# Side-chain chemistry at a nanobody interface with a bacterial L-PSP domain protein

A surface that mixes hydrocarbon with charge poses a chemical problem: a binder has to cover the nonpolar groups without stripping water from charges it cannot pair. The target here, a bacterial endoribonuclease L-PSP/chorismate mutase-like domain-containing protein, offered such a site, mostly helical, with leucines and a phenylalanine among arginines and acidic residues.

Target sequence: MAGHVPIYLGLVGRDLSVREGYDAARAACLSGLAAARVYLGSLDRIRAIAKLAVSLATPADFQEHPKVADGASELLLNLFGADLVPPRIVLGVSSIPLGMPVEVELVFEIEA

Starting nanobody (VHH): EVQVVESGGGLVQPGGSLRLSCAASGFSAGARNILMAWYRQAPGNQHERVAIIVEEGISDYRDSVKGRFTISRDNAKNTGYLQMNSLKSEDTAVYYCATNDPTDSLRGDKFDYWGQGTQVTVSS

Here is the predicted structure of the unmutated complex.
Amino acid sequence: MAGHVPIYLGLVGRDLSVREGYDAARAACLSGLAAARVYLGSLDRIRAIAKLAVSLATPADFQEHPKVADGASELLLNLFGADLVPPRIVLGVSSIPLGMPVEVELVFEIEA
Amino acid sequence: EVQVVESGGGLVQPGGSLRLSCAASGFSAGARNILMAWYRQAPGNQHERVAIIVEEGISDYRDSVKGRFTISRDNAKNTGYLQMNSLKSEDTAVYYCATNDPTDSLRGDKFDYWGQGTQVTVSS
């Protein structure tokens, strides 16, 4: 989202600091929530989060992946509480499309 | 230090409306990822979260207030609002505004800064 959210590009640990990576992970997570809200009409039908996966574009020697992924995790914990947020999968990758530093995958459990 | 001040509480008839305001100040320059939430506590009950909103406008509500309450915020002023419509007697409580410390990591669902509360009474 370009409106009120900074656009982050490049590798975390080279082009972006750990803090900027954290903010990018948070922004990616917010984009996933916004998409869910558009599809469902509201977030009220979300019963739980079934999957949280965070991919980071990093140099090979980067070692602070969990601090970056916390941007997504802490947002979800604040919104939904610990009981509804699963353990996360966190991976470093060499690149993400369009030069993105972070990609967040969310899978939701929905009430009928 | 971050300070939170609520206002807008009062006495209202069932079916009426109130708008609560939450003025937050004292954040470091450039602070981001500020969460604002409203909690309430009726006598003899535990406090409960009523609504939460992130800087980007995504919000979540307690089931009992969905469709009747709307949370919003003005990021430039660090001010949050709770528009409370179609008020019922069970909405009677002290309402508290809460914010996080945006410099903390792994904070779970805890809020660091709380106001003193504003009384909302729904009575005929």
């Amino acid at each position: 989202m370009a409106g009120h959210v900074p656009i982050y590009l490049g590798l975390v640990g080279r082009d972006l600091s750990v803090r900027e990576g954290y903010d990018a992970a948070r922004a990616a997570c917010l984009s996933g929530l916004a998409a869910a809200r558009v599809y469902l009409g509201s977030l009220d039908r979300i019963r739980a989060i079934a999957k949280l996966a965070v991919s980071l574009a990093t140099p090979a020697d980067f070692q602070e992946h969990p601090k970056v992924a916390d941007g997504a995790s802490e947002l979800l914990l604040n919104l939904f509480g610990a009981d509804l947020v699963p353990p996360r999968i966190v991976l470093g990758v060499s690149s993400i499309p369009l030069g993105m530093p972070v990609e967040v995958e969310l899978v939701f459990e929905i009430e009928a | 230090e971050v300070q939170v001040v609520e206002s807008g509480g009062g006495l209202v008839q069932p079916g009426g409306s109130l708008r609560l305001s939450c003025a937050a100040s004292g954040f470091s320059a450039g602070a981001r990822n500020i969460l604002m939430a409203w909690y309430r506590q009726a006598p003899g009950n535990q406090h409960e979260r009523v609504a939460i909103i992130v800087e980007e406008g995504i919000s979540d509500y307690r089931d009992s207030v969905k469709g009747r309450f709307t949370i919003s915020r003005d990021n430039a002023k660090n001010t949050g609002y709770l528009q409370m419509n179609s008020l019922k007697s069970e909405d009677t409580a002290v309402y508290y505004c809460a914010t996080n410390d945006p410099t903390d990591s792994l904070r779970g669902d805890k809020f660091d800064y709380w106001g003193q509360g504003t009384q909302v009474t729904v009575s005929s």

All structures and outcomes were computed rather than measured, with binding assessed from the modelled interfaces. Residues are numbered sequentially along each chain, not by an antibody scheme. Each mutant was built on, and compared with, the baseline, meaning the best design up to that point. All changes were in the binder.

## G57W

The G57W mutant was predicted to bind more weakly and was set aside. Gly57, in CDR2, had only grazed the target's Arg37, and with tryptophan there the binder could not be placed reliably. Glycine fits tight spaces and unusual backbone angles, so crowding or loop strain was a plausible cause.

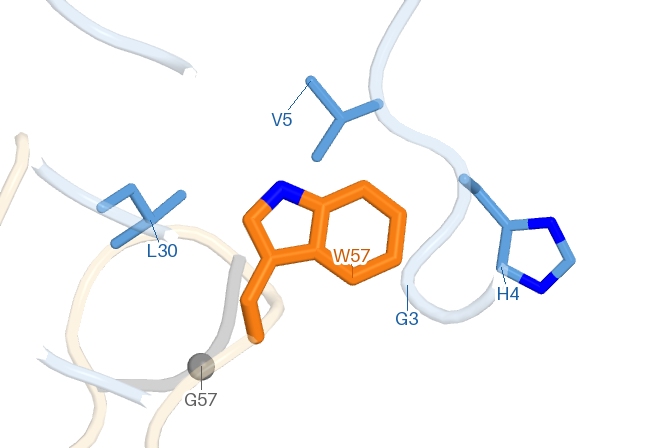
G57W near the target's Gly3, His4, Val5 and Leu30, with the old residue in gray, the new in orange and target residues in blue. Each close-up shows one of several predicted models, with close polar atoms joined by dashes; some don't hold up in repeat predictions, and the text doesn't count them.

## S59W and S105H

Together, S59W and S105H were predicted to diminish binding, and the baseline stood. Ser59 in CDR2 had brushed the target's Leu43, and Ser105 in CDR3 its Glu74. The mutant gave no dependable model of the complex. Either ring may have been too large to replace a serine.

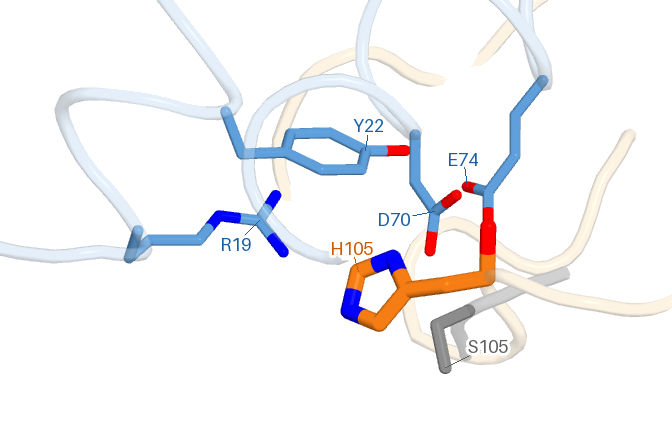
S105H with the target's Arg19, Tyr22, Asp70 and Glu74.

## V54T and S105G

V54T with S105G was predicted to boost binding, and this mutant became the baseline. In CDR2, Val54 had rested against the target's Leu79, whereas Thr54, similar in shape but bearing a hydroxyl, lay against its Leu30. In CDR3, Gly105 kept a faint contact with the target's Glu74 and also skimmed its Tyr22. The gain could have come from altered packing or a freer loop.

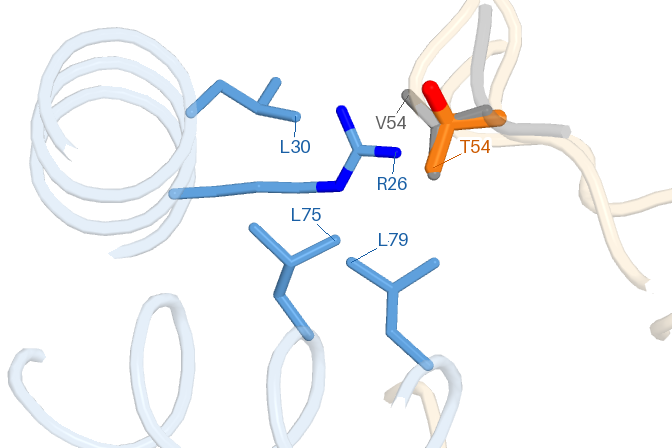
V54T with the target's Arg26, Leu30, Leu75 and Leu79.

## E56L, I58D and D109Y

The changes E56L, I58D and D109Y were predicted to destabilize the complex severely and were discarded. In CDR2, Glu56 had formed a salt bridge with the target's Arg26, while Ile58 had covered its Leu30, Ala34 and Leu79. Asp109 in CDR3 had made only marginal contact.

No trustworthy arrangement emerged for the mutant. Leucine cannot pair with a charge, and aspartate is costly to bury against hydrocarbon, so both CDR2 changes were reasonable suspects.

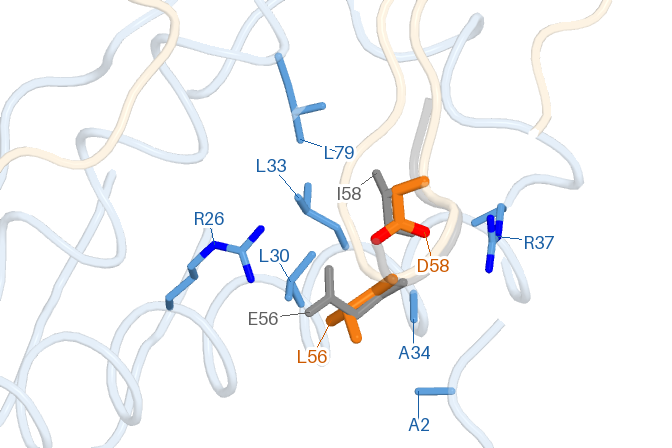
I58D and E56L, laid onto the earlier design's pose, with target residues including Arg26, Leu30, Ala34 and Leu79.

## D101Q, D104F and G105P

A mutant carrying D101Q, D104F and G105P, all in CDR3, was predicted to bind more tightly and was carried forward. Asp101 had lacked a lasting partner, Asp104 had grazed the target's Arg19, and Gly105 its Tyr22 and Glu74. None of the new residues touched the target consistently, so contacts did not explain the gain. A stiffer or less acidic loop was one possibility.

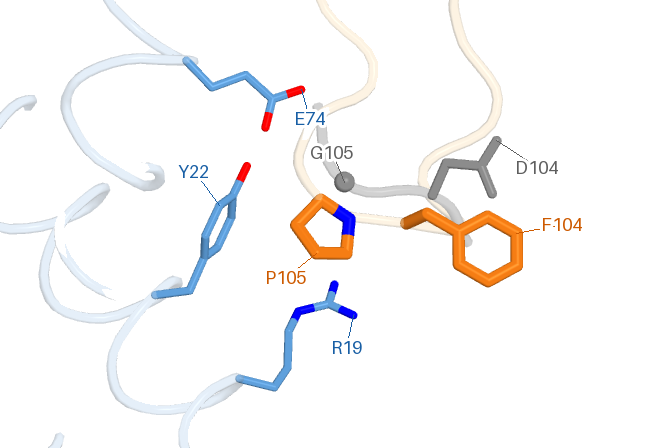
D104F and G105P with the target's Arg19, Tyr22 and Glu74.

## T103L

T103L was predicted to leave binding essentially unchanged, so threonine stayed. Thr103 in CDR3 had only just reached the target's Arg19, and leucine found no regular partner. Added hydrocarbon generally helps little unless there is a surface to bury it against.

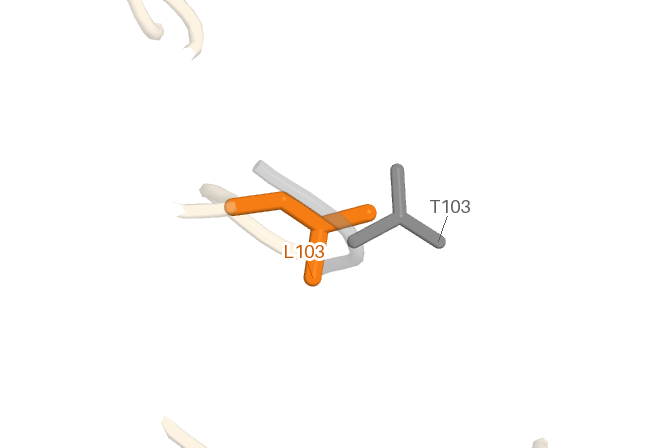
T103L, with no target residue near enough to be drawn.

## T54M, Y61G and R107H

Combining T54M, Y61G and R107H was predicted to diminish binding sharply, and none was kept. In CDR2, Thr54 had touched the target's Leu30 and Leu79; the longer Met54 lay against its Leu75, Asn78 and Leu79. In CDR3, His107 hydrogen-bonded to the target's Glu74, which Arg107 had merely brushed.

Elsewhere, however, the binder's Gly57 lost a backbone hydrogen bond to the target's Arg37, and the binder's Asp60 left the target's Phe80. Position 61 had no stable target contact before or after, but its tyrosine may have supported CDR2 from within. Disturbance of that loop could have outweighed the new contacts.

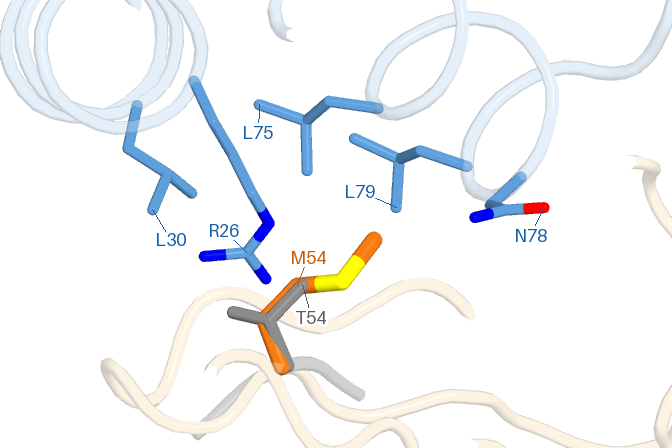
T54M with the target's Arg26, Leu30, Leu75, Asn78 and Leu79.

## D60V

On its own, D60V was predicted to stabilize the complex greatly, and it entered the baseline. Asp60 in CDR2 had held a charged side chain against the target's Phe80. Valine covered both that ring and the neighbouring Leu79, while the binder's framework Lys66 gained a hydrogen bond to the backbone of the target's Asp44. The likely benefit was burying a nonpolar patch without having to pull water off a carboxylate.

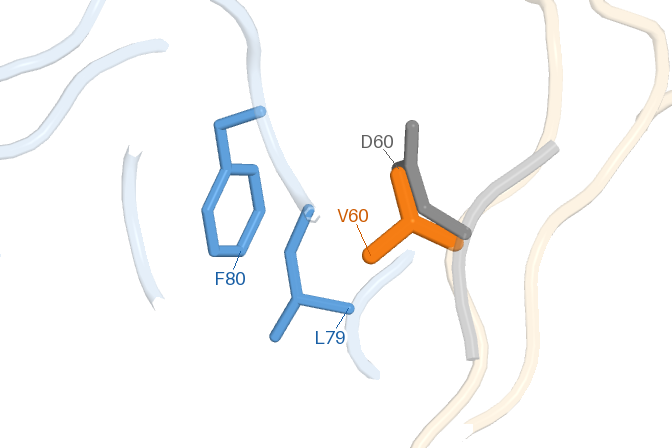
D60V with the target's Leu79 and Phe80.

## N33Y

The N33Y mutant was predicted to bind about as tightly as the baseline and was not adopted. Asn33 in CDR1 had leaned on the target's Arg26 and hydrogen-bonded to it. Tyrosine spread across the target's Tyr22, Asp23 and Arg26, bonding to Asp23 instead. The broader contact apparently did no more than repay the lost bond.

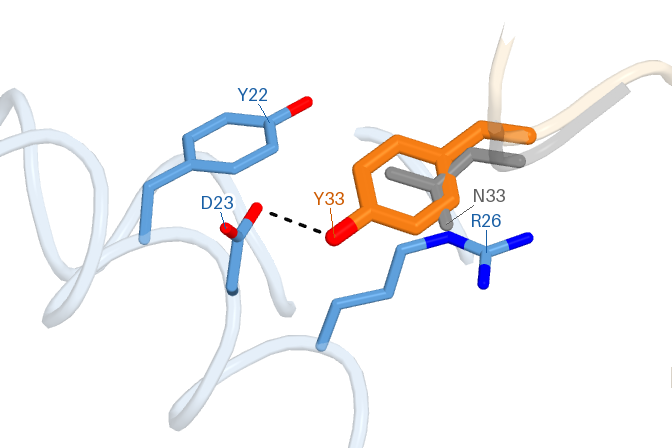
N33Y with the target's Tyr22, Asp23 and Arg26.

## L106P and D109S

The CDR3 changes L106P and D109S were predicted to boost binding, and both were retained. Leu106 had made no persistent contact in the baseline, but Pro106 settled against the target's Tyr22 and Glu74. Ser109 lightly touched the target's Asn78, where Asp109 had lacked a steady partner. Proline restricts the backbone and sits well against aromatic rings, which may have helped, although removing the aspartate's charge could also have contributed.

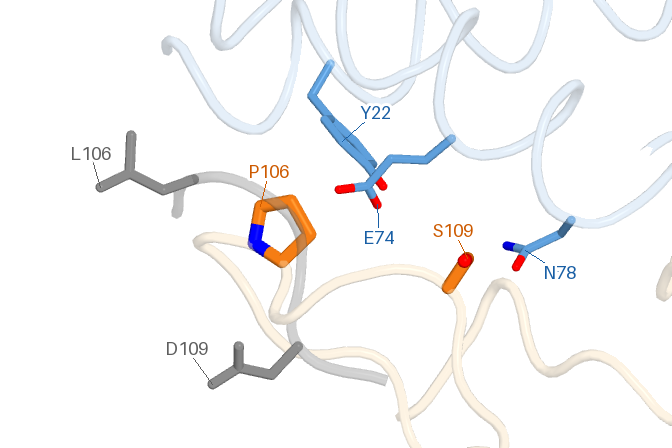
L106P and D109S, with the old binder laid onto the new pose, beside the target's Tyr22, Glu74 and Asn78.

## N33L and T54V

With N33L and T54V, the nanobody was predicted to bind more weakly, so the baseline held. Leucine in CDR1 still lay against the target's Arg26 but lacked asparagine's hydrogen bond. Valine in CDR2 met the target's Leu75 and Leu79 in place of Leu30, and the binder's Glu56 lost both its salt bridge to Arg26 and its contact with Leu30. This agreed with the earlier result for threonine at position 54, though neither comparison isolated that residue.

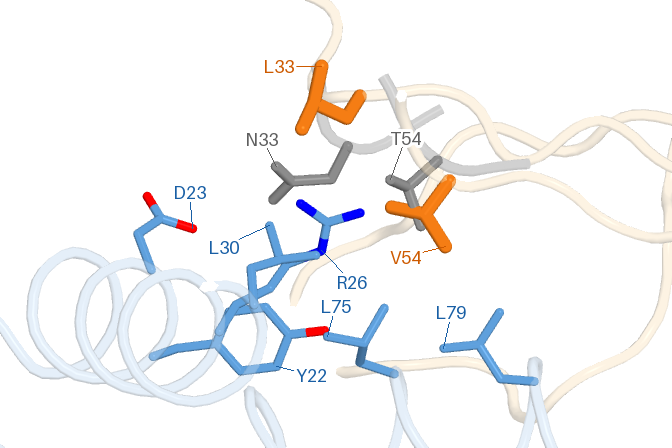
T54V and N33L with target residues including Arg26, Leu30, Leu75 and Leu79.

## V60I

V60I made little difference to predicted binding, and valine remained. Isoleucine preserved the CDR2 contacts with the target's Leu79 and Phe80 and reached its Leu43, as the binder's Ile58 now did too. Valine had probably already captured most of the benefit of a nonpolar side chain here.

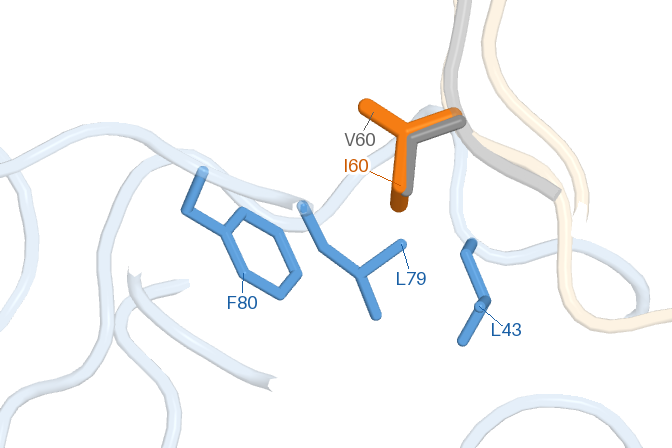
V60I with the target's Leu43, Leu79 and Phe80.

## N33E and T54F

Pairing N33E with T54F was predicted to destabilize the complex heavily, and the pair was dropped. The binder's Asn33 had hydrogen-bonded to the target's Arg26, and its Thr54 had met the target's Leu30. The mutant's placement was too uncertain to assign contacts. Phenylalanine may have overfilled the space at CDR2, while glutamate in CDR1, though able to pair with arginine, may have been repelled by the target's nearby Asp23.

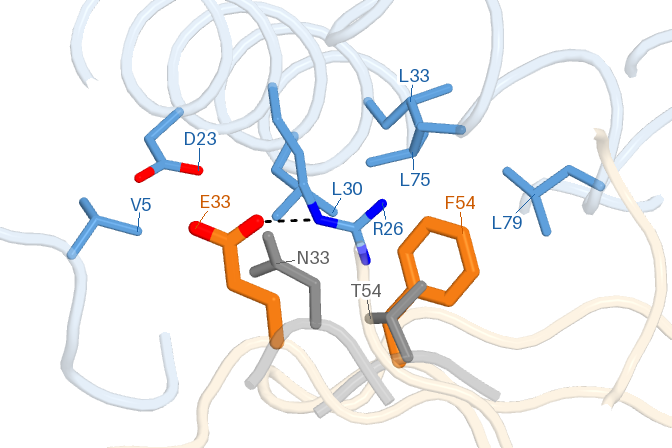
T54F and N33E with target residues including Asp23, Arg26, Leu30 and Leu79.

## I58L and Q101E

I58L and Q101E were jointly predicted to diminish binding and were not kept. Ile58 in CDR2 had fitted against the target's Leu30, Leu33 and Ala34. Leucine, branched one carbon farther out, gave up Ala34 for the target's Arg37 and Leu43. Position 101 in CDR3 had no consistent contact either way. A poorer fit or the restored negative charge could have been responsible.

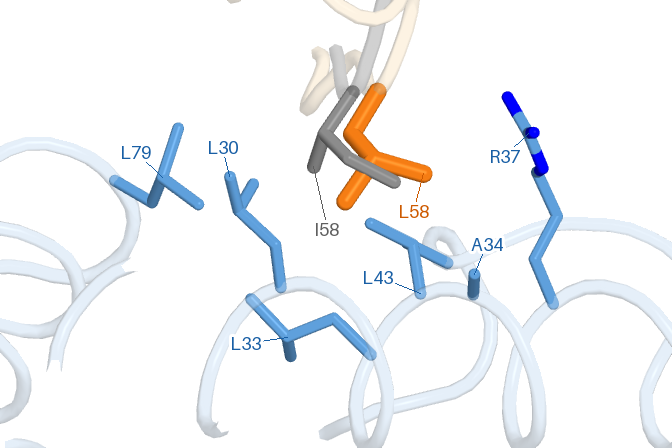
I58L with target residues including Leu30, Leu33, Ala34, Arg37 and Leu43.

## P106V

P106V was predicted to be roughly neutral, leaving proline in the baseline. Valine occupied the same CDR3 position against the target's Tyr22 and Glu74. This suggested that a compact nonpolar side chain sufficed and that proline's ring was not essential.

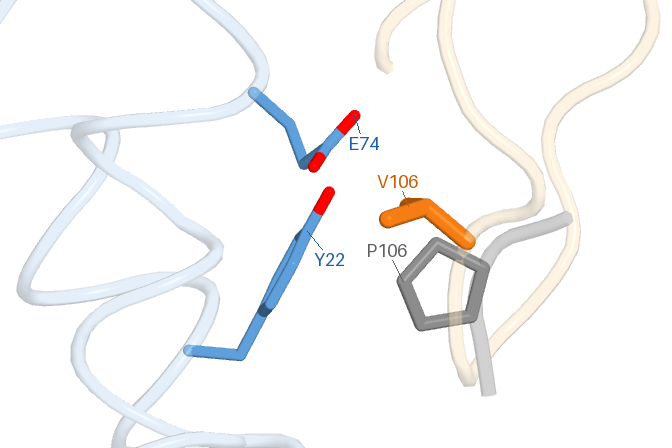
P106V with the target's Tyr22 and Glu74.

## S109G

After S109G, predicted binding stayed about level, and the baseline was unchanged. Ser109 in CDR3 had skimmed the target's Asn78, and glycine made similarly faint contact with its Glu74 and Asn78. The serine hydroxyl therefore seemed to contribute little.

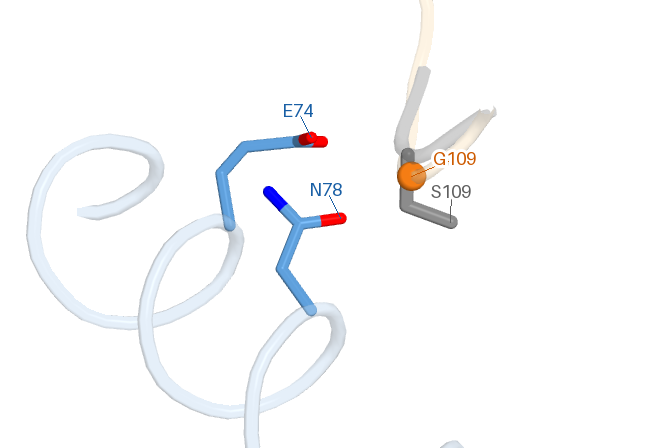
S109G with the target's Glu74 and Asn78.

## I58W and F104Y

The mutant with I58W and F104Y was predicted to bind far more weakly and was rejected. Trp58 in CDR2 kept isoleucine's partners and added the target's Arg37 and Leu43. Yet the binder's Ile52, Gly57 and Val60 lost their respective holds on the target's Leu79, Arg37 and Phe80, as though the indole had wedged the surfaces apart.

In CDR3, Phe104 had by now come to lie against the target's Val18, Arg19 and Tyr22. Tyrosine lost the Tyr22 contact, so it may have shared in the cost.

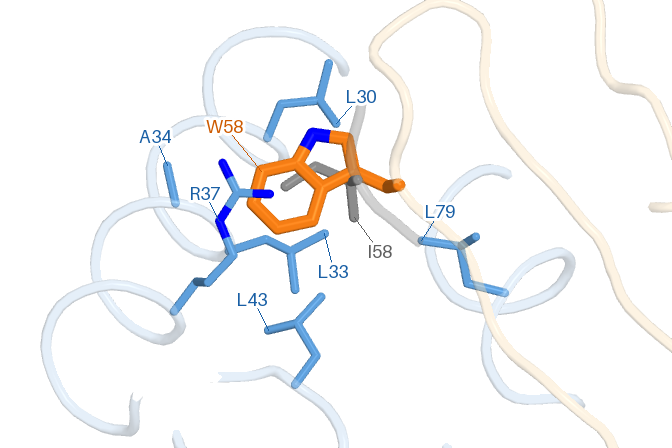
I58W with the target's Leu30, Leu33, Ala34, Arg37, Leu43 and Leu79.

## E56Y and S59L

In CDR2, E56Y and S59L were predicted to diminish binding greatly, and neither was carried forward. Tyr56 still touched the target's Leu30 but could not form glutamate's salt bridge with its Arg26. The binder's Glu55 took over that pairing, evidently without rescuing the mutant. Leu59, like serine before it, hardly reached the target's Leu43. The contacts pointed toward position 56, but the changes were not tested separately.

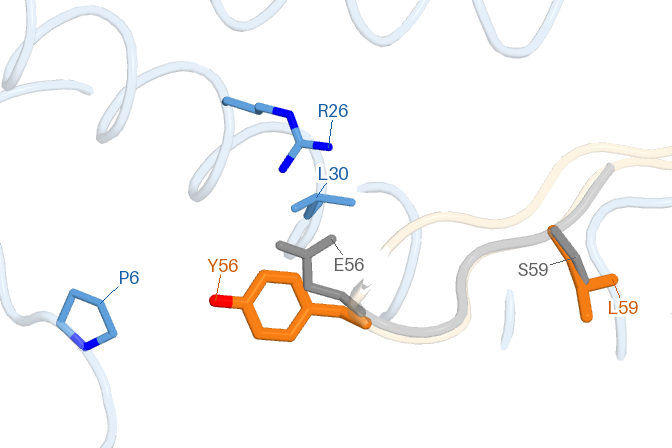
E56Y and S59L with the target's Pro6, Arg26 and Leu30.

## The resulting design

The best design overall was the baseline established by L106P and D109S. It differed from the start by V54T, D60V, D101Q, D104F, S105P, L106P and D109S, and was predicted to bind far more tightly, with a confidently modelled interface.

Final sequence: EVQVVESGGGLVQPGGSLRLSCAASGFSAGARNILMAWYRQAPGNQHERVAIITEEGISVYRDSVKGRFTISRDNAKNTGYLQMNSLKSEDTAVYYCATNQPTFPPRGSKFDYWGQGTQVTVSS

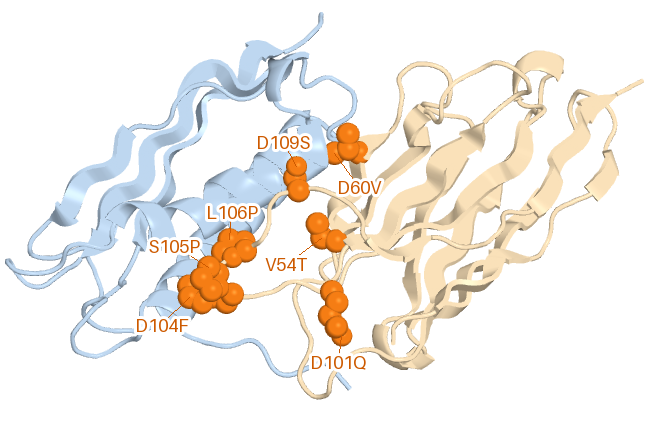
The whole final complex, with the target in pale blue, the binder in pale orange and the side chains that differ from the start as orange spheres.

## What this target wants from a binder

The predictions favored a compact, largely nonpolar CDR2 face: Ile52 on the target's Leu79, Thr54 on its Leu30, Ile58 on its Leu30, Leu33 and Ala34, and valine or isoleucine at position 60 on its Leu79 and Phe80. D60V was the only gain traced to a single change. In CDR3, they favored Phe104 and either proline or valine at position 106, gathered around the target's Tyr22.

Polar partners surrounded this core in the preferred models. The binder's Glu56 and Asn33 engaged the target's Arg26, although tyrosine served about equally at position 33. The binder's Arg32 paired with the target's Asp23, and its Gly57 backbone bonded to the target's Arg37. Framework Arg49 and Lys66 bonded to the target's backbone.

The predictions disfavored aspartate against the nonpolar patch and, on the evidence of combined changes, loss of Glu56 or extra negative charge in CDR3. Mutants with bulky residues at binder positions 54, 57, 58 or 59 also fared poorly. Overall, the models favored side chains that matched the local size and polarity while leaving neighbouring contacts intact.